# Side-chain choices in a minibinder against selenoprotein W

The target is selenoprotein W from Euplotes crassus: MDSTTKGHIVVNYCGGCGYLPKARYVQEAVENRFPGDFSFDLKADVGKTGRLEVTVFVGDDTEGKLVHSKDKGQGFVKDSNVDSVLDSIAALLE

The starting minibinder is: MNERFIREGMREYVDYVKEYKKAGAEEYSEELVYNFFYGYAEFWADQNGEDAEELKREFREYFENNRDLFRYLWLMQ

Predicted structure:
Amino acid sequence: MDSTTKGHIVVNYCGGCGYLPKARYVQEAVENRFPGDFSFDLKADVGKTGRLEVTVFVGDDTEGKLVHSKDKGQGFVKDSNVDSVLDSIAALLE
Amino acid sequence: MNERFIREGMREYVDYVKEYKKAGAEEYSEELVYNFFYGYAEFWADQNGEDAEELKREFREYFENNRDLFRYLWLMQ
């Protein structure tokens, strides 16, 4: 089922804060909008980094595009901003 | 009481702890437990059409009556 994907998404999240469910929210939202298009890696930071960062790698791109950053003041991904994140991802696939 | 939410949340917590400890984490934190289950309550509520604030309240009651269990499950992974 995942043998041919359009890209890969890494979510770096604060492991010491317990933010996995917030990272899973992102994954579910992307999978609903882009079914089957991405593989995911939800990576826990060791300690209390406080971060939630979403990076998209299209095709074989190794440098990725940061589409959401709590570190840059964008907060958690939630109902009020998730469509903006999904639109940013859609733009990368054009 | 939403027994399915609590039961599945505990399974998710154990899996989370197991994976996080592989990354070298060594300290139990009640703050981590609260954040995890509050986020999970929001995720569950969205997926199941339920009230996230009620799920958080149910979690708090369960946690406060079972603190030693959460610490034990952390240590055993």
């Amino acid at each position: 089922m995942d043998s041919t994907t359009k890209g890969h998404i890494v979510v770096n999240y604060c492991g010491g804060c317990g933010y996995l469910p917030k990272a899973r929210y992102v994954q579910e939202a992307v999978e609903n909008r882009f079914p089957g298009d991405f593989s995911f890696d939800l990576k826990a930071d060791v300690g209390k980094t406080g971060r939630l960062e979403v990076t998209v790698f299209v095709g074989d791109d190794t440098e990725g595009k940061l589409v959401h950053s709590k570190d840059k003041g964008q907060g958690f991904v939630k109902d009020s901003n998730v469509d903006s994140v999904l639109d940013s991802i859609a733009a990368l696939l054009e | 009481m939403n027994e399915r939410f609590i039961r599945e949340g505990m399974r998710e917590y154990v899996d989370y702890v197991k994976e996080y400890k592989k990354a070298g984490a060594e300290e139990y934190s009640e703050e981590l437990v609260y954040n995890f289950f509050y986020g999970y309550a929001e995720f569950w509520a969205d997926q199941n059409g339920e009230d996230a604030e009620e799920l958080k309240r149910e979690f708090r009651e369960y946690f406060e009556n079972n603190r030693d269990l959460f610490r034990y499950l952390w240590l055993m992974q």

All structures and binding changes here come from a computational model that assesses predicted interfaces, and none is measured.

## Helix 1 and the target's glycine-rich loops

The first variant changes the binder's alanine 23 to arginine. The alanine, on helix 1, only grazes target Val46. With arginine present, the binder's hold is predicted to tighten. Arg23 lies against Val46 and hydrogen bonds to the backbone of target Ala44, so its longer reach probably helps. Binder Glu26 and Ser29 also gain hydrogen bonds to target Gly47 and Lys48. This becomes the parent sequence, the basis for further mutations and comparisons.

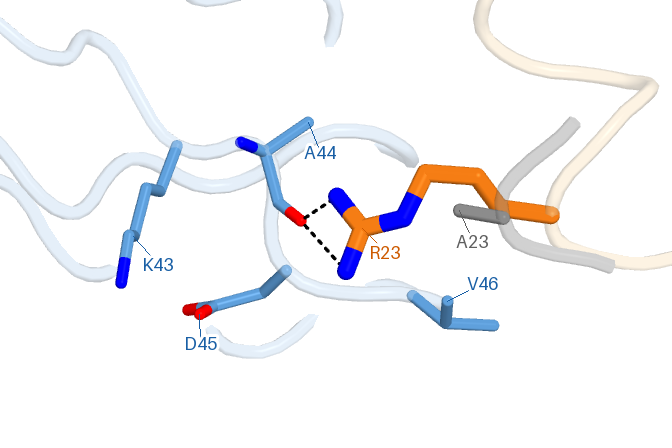
Alanine 23 (gray) to arginine (orange), with target Lys43, Ala44, Asp45 and Val46 in blue. These views use one predicted model apiece and draw its polar contacts as dashes; the text counts only contacts that most of the models share.

Next is tyrosine 16 to histidine. The tyrosine covers target Tyr13, Gly15, Gly18 and Leu20 and hydrogen bonds to the Gly15 backbone. The change is predicted to hurt binding badly. Histidine keeps that bond but loses the packing against Tyr13 and Gly15, and the new bonds from binder Glu26 and Ser29 disappear. In this parent, the smaller ring seems to fill the site less well.

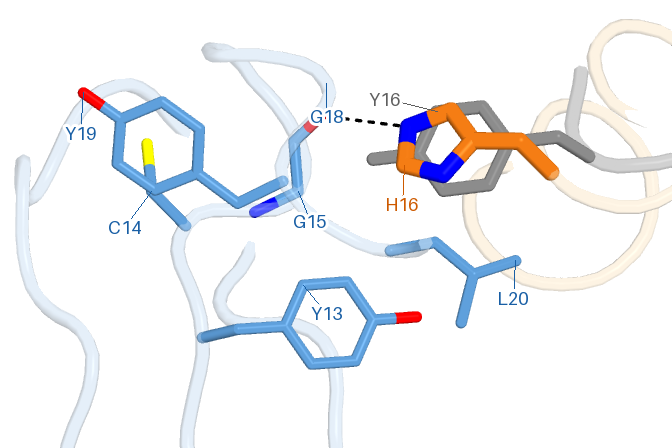
Tyrosine 16 to histidine, beside target Tyr13, Gly15, Gly18 and Leu20.

Tyrosine 16 to histidine is then combined with glycine 39 to alanine and aspartate 68 to glutamate. Gly39, on helix 2, skims target Pro21 and Lys22, while Asp68, on helix 3, has no lasting target contact. When these are modeled, the complex is greatly destabilized. Ala39 meets Lys22, Glu68 stays out of contact, and His16 again misses target Tyr13. The additions do not rescue the histidine.

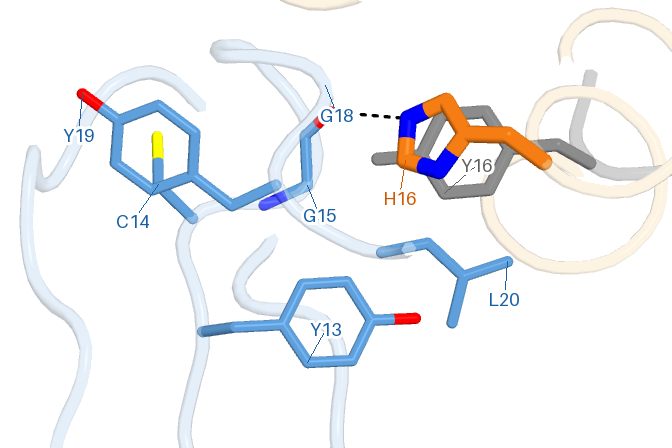
Tyrosine 16 to histidine in the combined variant, with target Tyr13, Gly15, Gly18 and Leu20.

## The surface around target Pro21

On helix 2, phenylalanine 43 to valine replaces a ring that lies across target Arg24, Tyr25 and Glu28. The model suggests this leaves affinity far lower than before. Valine touches target Pro21, Lys22 and Tyr25 instead, and binder Tyr16 loses target Tyr13. The shorter side chain may favor a seating that suits the rest of this parent poorly.

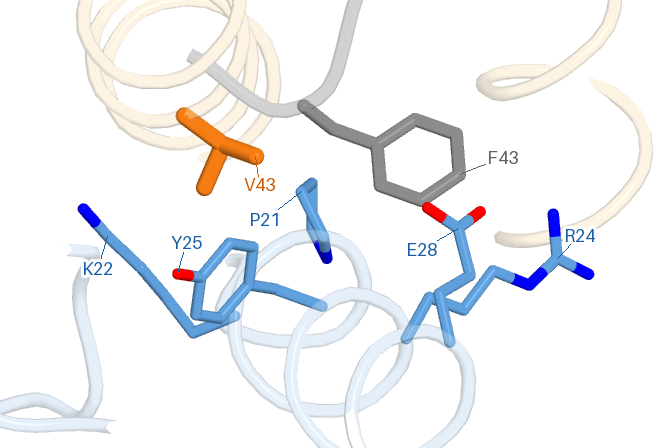
Phenylalanine 43 to valine, with target Pro21, Lys22, Arg24, Tyr25 and Glu28.

Glycine 39 to alanine now comes alone, where the binder brushes target Pro21 and Lys22. This sharply weakens predicted affinity. The model cannot place the binder reliably, so there are no new contacts to interpret. Possibly this parent has little room there for even a methyl group.

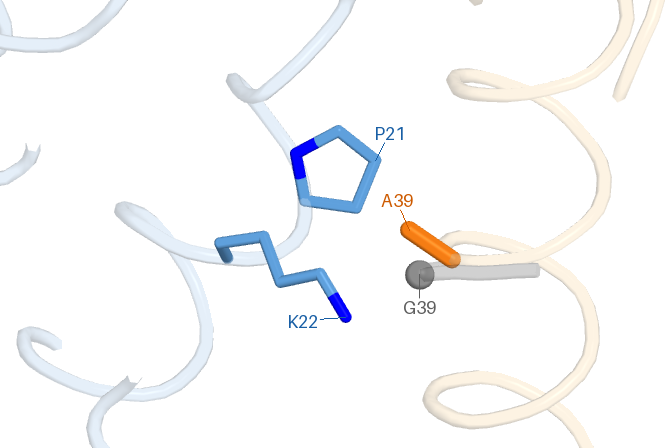
Glycine 39 to alanine, near target Pro21 and Lys22.

Another variant pairs glycine 39 to alanine with glutamine 47 to arginine, where the glutamine just reaches target Glu28. With both present, the binder's hold is expected to loosen greatly. Arg47 forms a salt bridge with Glu28 and Ala39 rests on target Pro21 and Lys22, but binder Glu26 and Ser29 lose their hydrogen bonds. The added charge pair apparently cannot offset the alanine's cost in this parent.

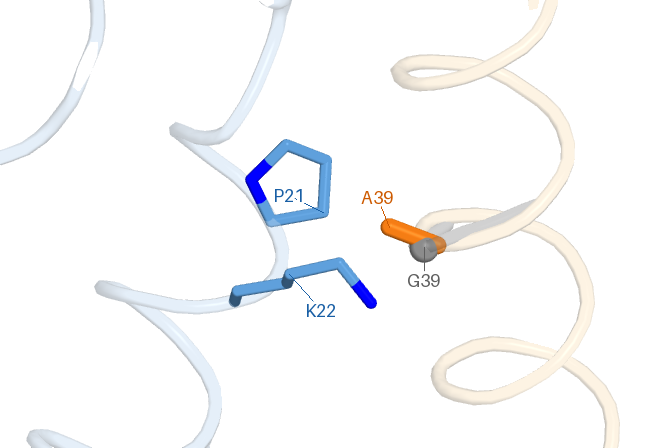
Glycine 39 to alanine in the paired variant, with target Pro21 and Lys22.

Next, glutamate 12 to methionine joins tyrosine 16 to histidine and phenylalanine 43 to valine. Glu12 forms a salt bridge with target Arg24, which Phe43 also touches, while Tyr16 covers the loop around target Gly15. The combined change is predicted to help binding greatly, and it becomes the parent sequence.

Met12 lays a hydrophobic chain on target Leu20 and Pro21, and binder Asp15 takes over the salt bridge to Arg24. His16 contacts target Gly15, Gly18 and Leu20, and Val43 contacts target Pro21, Lys22 and Tyr25. Both of these mutations fare very poorly alone, so the three may together permit a different fit. Methionine is never tried alone and cannot take the credit by itself.

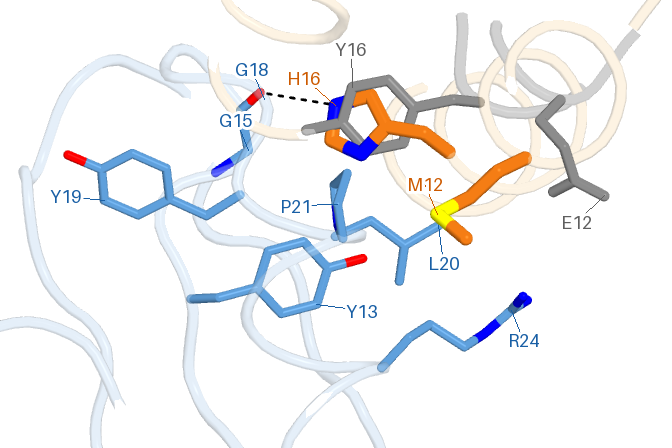
Tyrosine 16 to histidine and glutamate 12 to methionine, with target Gly15, Gly18, Leu20, Pro21 and Arg24.

## The loop contacts and the polar rim

Tyrosine 20 to serine comes with phenylalanine 36 to methionine. Tyr20 lies against target Gly15, Gly16 and Val46 and hydrogen bonds to the backbones of Gly16 and Gly47, while Phe36 covers target Gly18 and Pro21. The modeled complex is strongly destabilized, and no dependable binding arrangement emerges. Flat rings suit the exposed backbone of glycine-rich loops, which may explain the loss, though the two mutations cannot be separated.

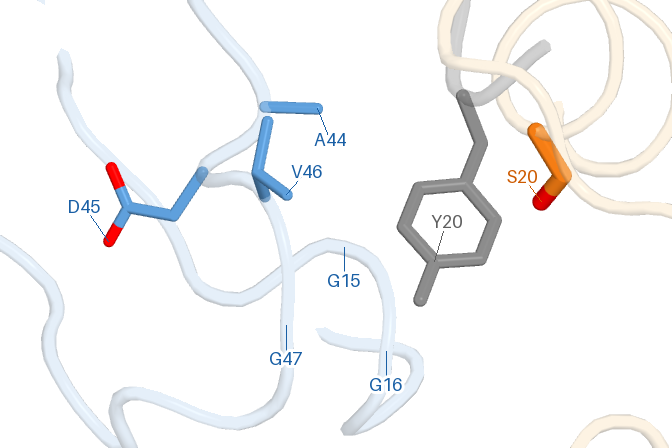
Tyrosine 20 to serine, with target Gly15, Gly16, Val46 and Gly47.

The next variant changes glycine 24 to alanine, asparagine 35 to glutamine and aspartate 46 to asparagine. Gly24 grazes target Val46, Asn35 touches target Cys17, and Asp46 hydrogen bonds to the backbone of target Asp79 despite their like charges. The model puts affinity far below the parent's. Ala24 meets Val46 and Gln35 keeps Cys17, but Asn46 loses the backbone bond and binder Asp15 loses its salt bridge. Those losses may outweigh any relief from charge repulsion.

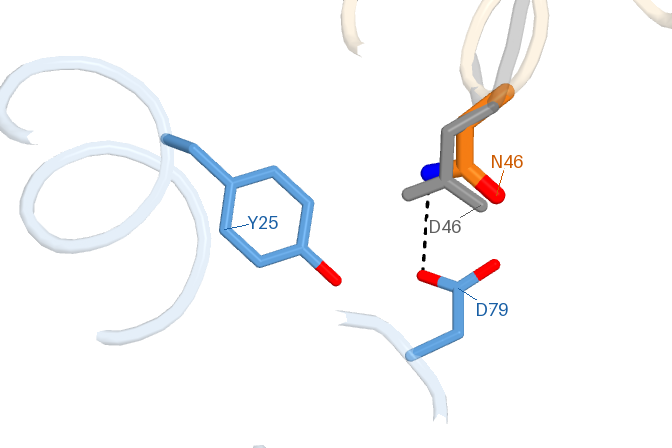
Aspartate 46 to asparagine near target Tyr25 and Asp79, with the old binder laid onto the new pose.

Glycine 39 to alanine returns, now with glutamate 58 to aspartate. Gly39 still skims target Pro21 and Lys22, and Glu58, on helix 3, has no stable target contact. The pair improves predicted affinity and is carried forward as the parent sequence. Ala39 lightly touches target Gly18, Tyr19, Pro21 and Lys22, and binder Asn35 gains a hydrogen bond to the backbone of target Gly16. The earlier triple mutation may have made room for the methyl group. Asp58 stays off the interface, though it could contribute indirectly.

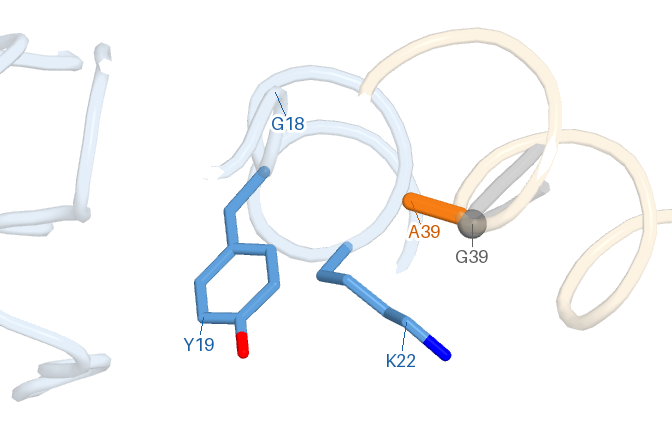
Glycine 39 to alanine, with target Gly18, Tyr19 and Lys22.

Glutamate 19 to aspartate is paired with glutamate 42 to arginine. Glu19 hydrogen bonds to the backbone of target Ala44, and Glu42 forms a salt bridge with target Lys22. With these mutations, the predicted hold loosens considerably. Neither new residue keeps a steady contact. Aspartate is probably too short, and arginine brings a positive charge toward a lysine.

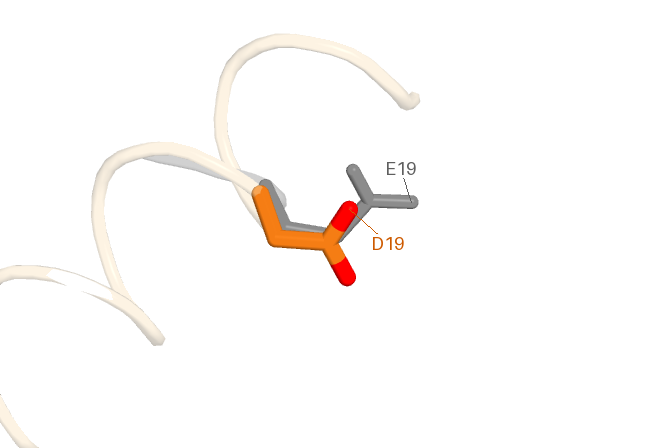
Glutamate 19 to aspartate, with the old binder laid onto the new pose and no target residue near enough to draw.

## The central patch from target Gly15 to Lys22

Tyrosine 40 to leucine replaces a ring resting on target Pro21. The change is predicted to be about neutral for binding, and the parent stays. Leucine also contacts Pro21, which suggests that hydrophobic bulk matters more here than the ring or its hydroxyl.

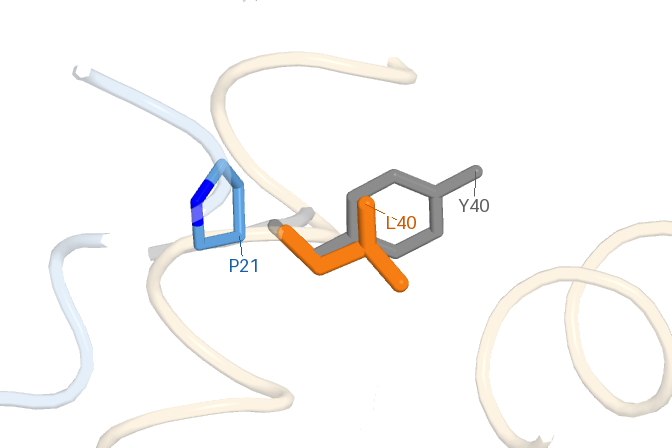
Tyrosine 40 to leucine, beside target Pro21.

Histidine 16 to phenylalanine comes with arginine 23 to alanine. His16 touches target Gly15, Gly18 and Leu20 and bonds to the Gly15 backbone. Arg23 by now forms a salt bridge with target Asp41 and lies along Lys43 and Ala44. When both are modeled, the complex is essentially unaffected, and the parent is kept. Phe16 preserves the packing without the hydrogen bond, and Ala23 retains only Ala44. Either those polar contacts are dispensable here or the mutations offset each other.

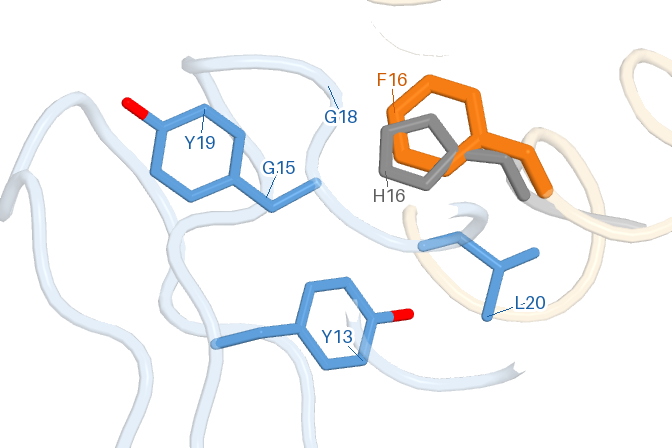
Histidine 16 to phenylalanine, with target Tyr13, Gly15, Gly18, Tyr19 and Leu20.

Next come leucine 32 to alanine, alanine 39 to leucine and tyrosine 40 to phenylalanine. Leu32 sits on target Gly16, Ala39 skims target Gly18, Tyr19, Pro21 and Lys22, and Tyr40 meets Pro21. The model suggests lower affinity than before. Leu39 presses against target Tyr19, Pro21, Lys22 and Phe76, and Phe40 keeps Pro21, but Ala32 hardly reaches the loop and binder His16 loses its backbone bond. Crowding at 39, lost packing at 32, or both could be responsible.

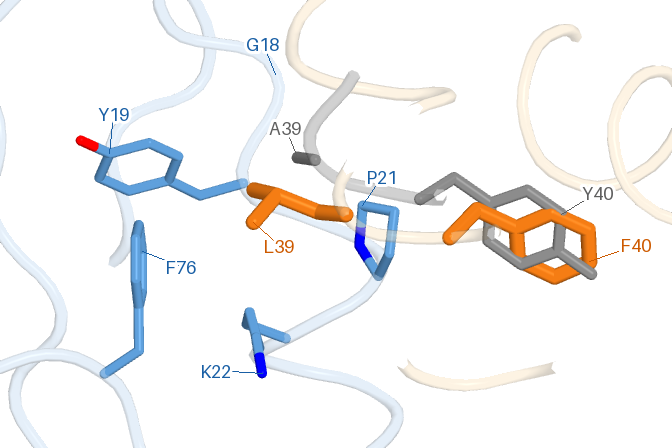
Alanine 39 to leucine and tyrosine 40 to phenylalanine, with target Tyr19, Pro21, Lys22 and Phe76.

Another variant changes asparagine 35 to glutamate, phenylalanine 36 to threonine and tyrosine 40 to arginine. Asn35 engages target Gly16 and Cys17, and both rings cover target Pro21. These mutations severely weaken predicted affinity, and the binder's placement becomes uncertain. Polar and charged side chains are probably a poor match for this uncharged patch.

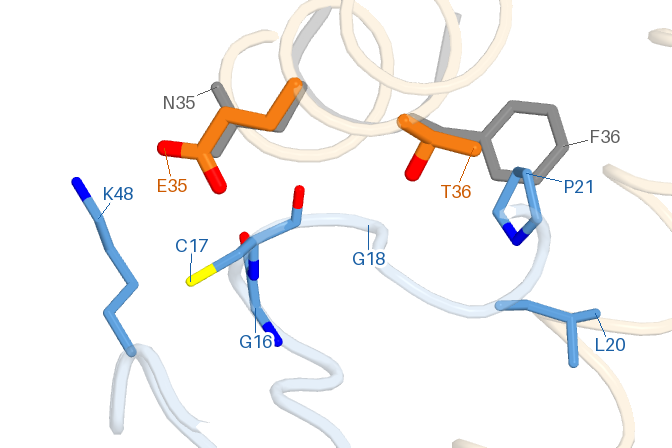
Asparagine 35 to glutamate and phenylalanine 36 to threonine, laid onto the earlier design's pose near target Gly16, Cys17, Gly18 and Pro21.

Aspartate 15 to glutamate is combined with alanine 39 to methionine and aspartate 46 to alanine. Asp15 pairs with target Arg24, Ala39 sits lightly by target Pro21, and Asp46 bonds to the backbone of target Asp79. With all three present, the hold is expected to loosen. Glu15 keeps the salt bridge and Met39 contacts target Tyr19, Pro21 and Lys22, but Ala46 loses Asp79 and binder Asn35 loses its loop contacts. As with leucine, bulk at 39 may displace its neighbors.

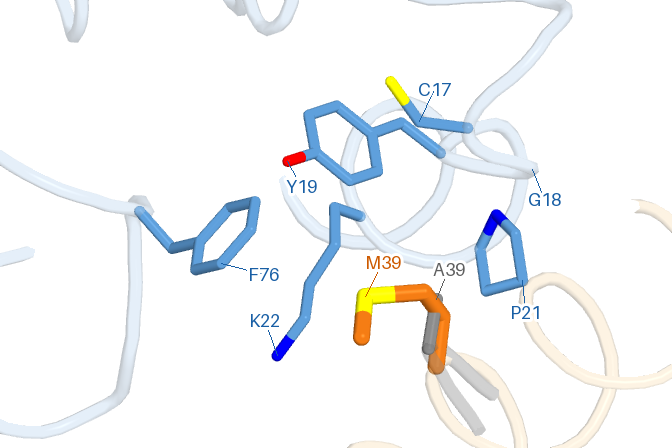
Alanine 39 to methionine, with target Cys17, Tyr19, Pro21, Lys22 and Phe76.

Glycine 24 to valine comes with phenylalanine 36 to tyrosine. Gly24, in a binder loop, brushes target Val46, and Phe36 covers target Gly18 and Pro21. The change is predicted to hurt binding substantially. Val24 now contacts Val46, while binder Tyr20 loses both that residue and its bond to target Gly16. Tyr36 keeps only Pro21. Valine may crowd Tyr20, or the added hydroxyl may fit poorly near Gly18.

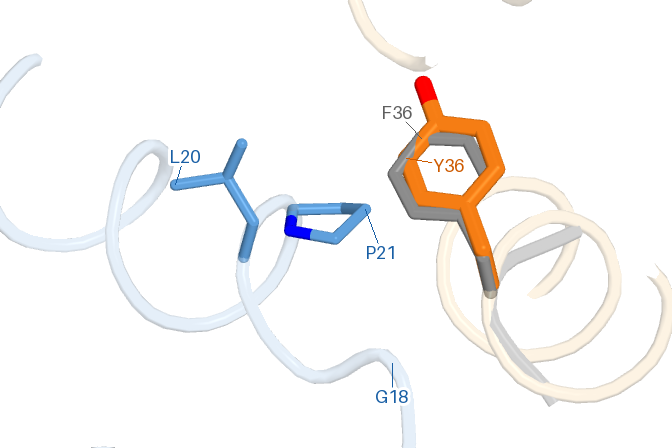
Phenylalanine 36 to tyrosine, with target Gly18, Leu20 and Pro21.

Glutamate 31 to tyrosine is tried with asparagine 35 to serine and tyrosine 40 to valine. Glu31 forms a salt bridge with target Lys48, Asn35 engages target Gly16 and Cys17, and Tyr40 rests on target Pro21. When this set is modeled, the complex is heavily destabilized. The binder sits differently, and none of the new residues holds a steady contact. Removing several anchors together probably undoes the seating of helix 2.

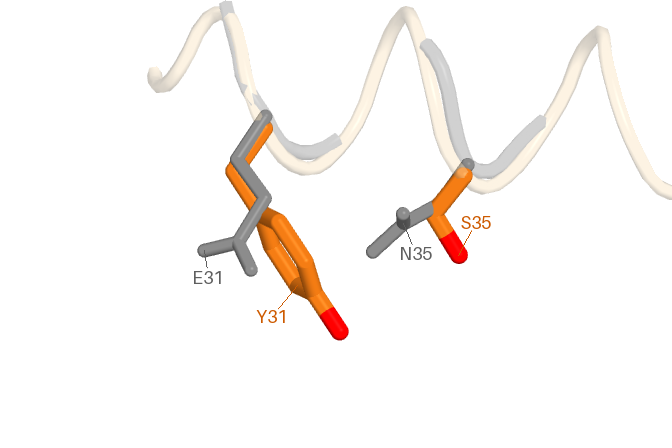
Asparagine 35 to serine and glutamate 31 to tyrosine, with the old binder laid onto the new pose and no target residue within drawing range.

## The whole interface

The best design carries Met12, His16, Arg23, Ala39, Val43 and Asp58, and is predicted to bind far better than the start.

Its sequence is: MNERFIREGMRMYVDHVKEYKKRGAEEYSEELVYNFFYAYAEVWADQNGEDAEELKRDFREYFENNRDLFRYLWLMQ

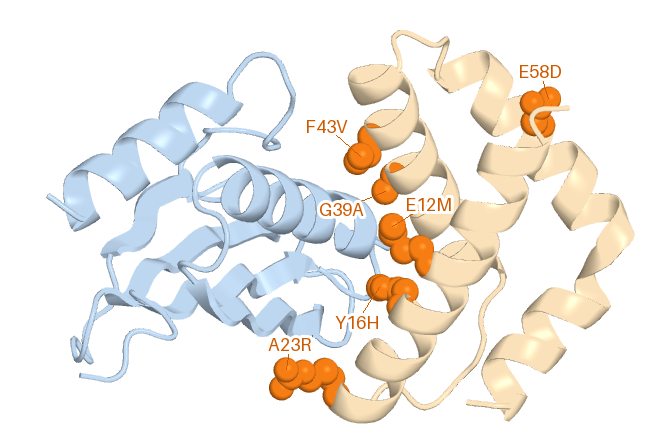
The final complex, with the target pale blue, the binder pale orange and side chains that differ from the start as orange spheres.

The predictions favor a binder that covers the target's Gly15 to Gly18 loop and neighboring Leu20 and Pro21 with rings and hydrophobic side chains. On the binder, that means Tyr20, Leu32, Phe36, a ring at 16, and tyrosine or leucine at 40, with Asn35 bonding to the loop backbone. Met12, His16 and Val43 are favored as a set. Position 39 does best small, with alanine favored only once that set is present.

Around this center, the model favors binder Asp15, Glu31 and Glu42 facing target Arg24, Lys48 and Lys22, and binder Glu19 and Asp46 reaching the target backbone. Arg23 helps in the starting design but may be replaceable later. Much of this evidence comes from combined mutations, so individual roles remain inferences. The predictions argue against bulk at 39, larger residues at 24, shortening or reversing the rim's acidic side chains, and trading the central rings for small polar or charged residues.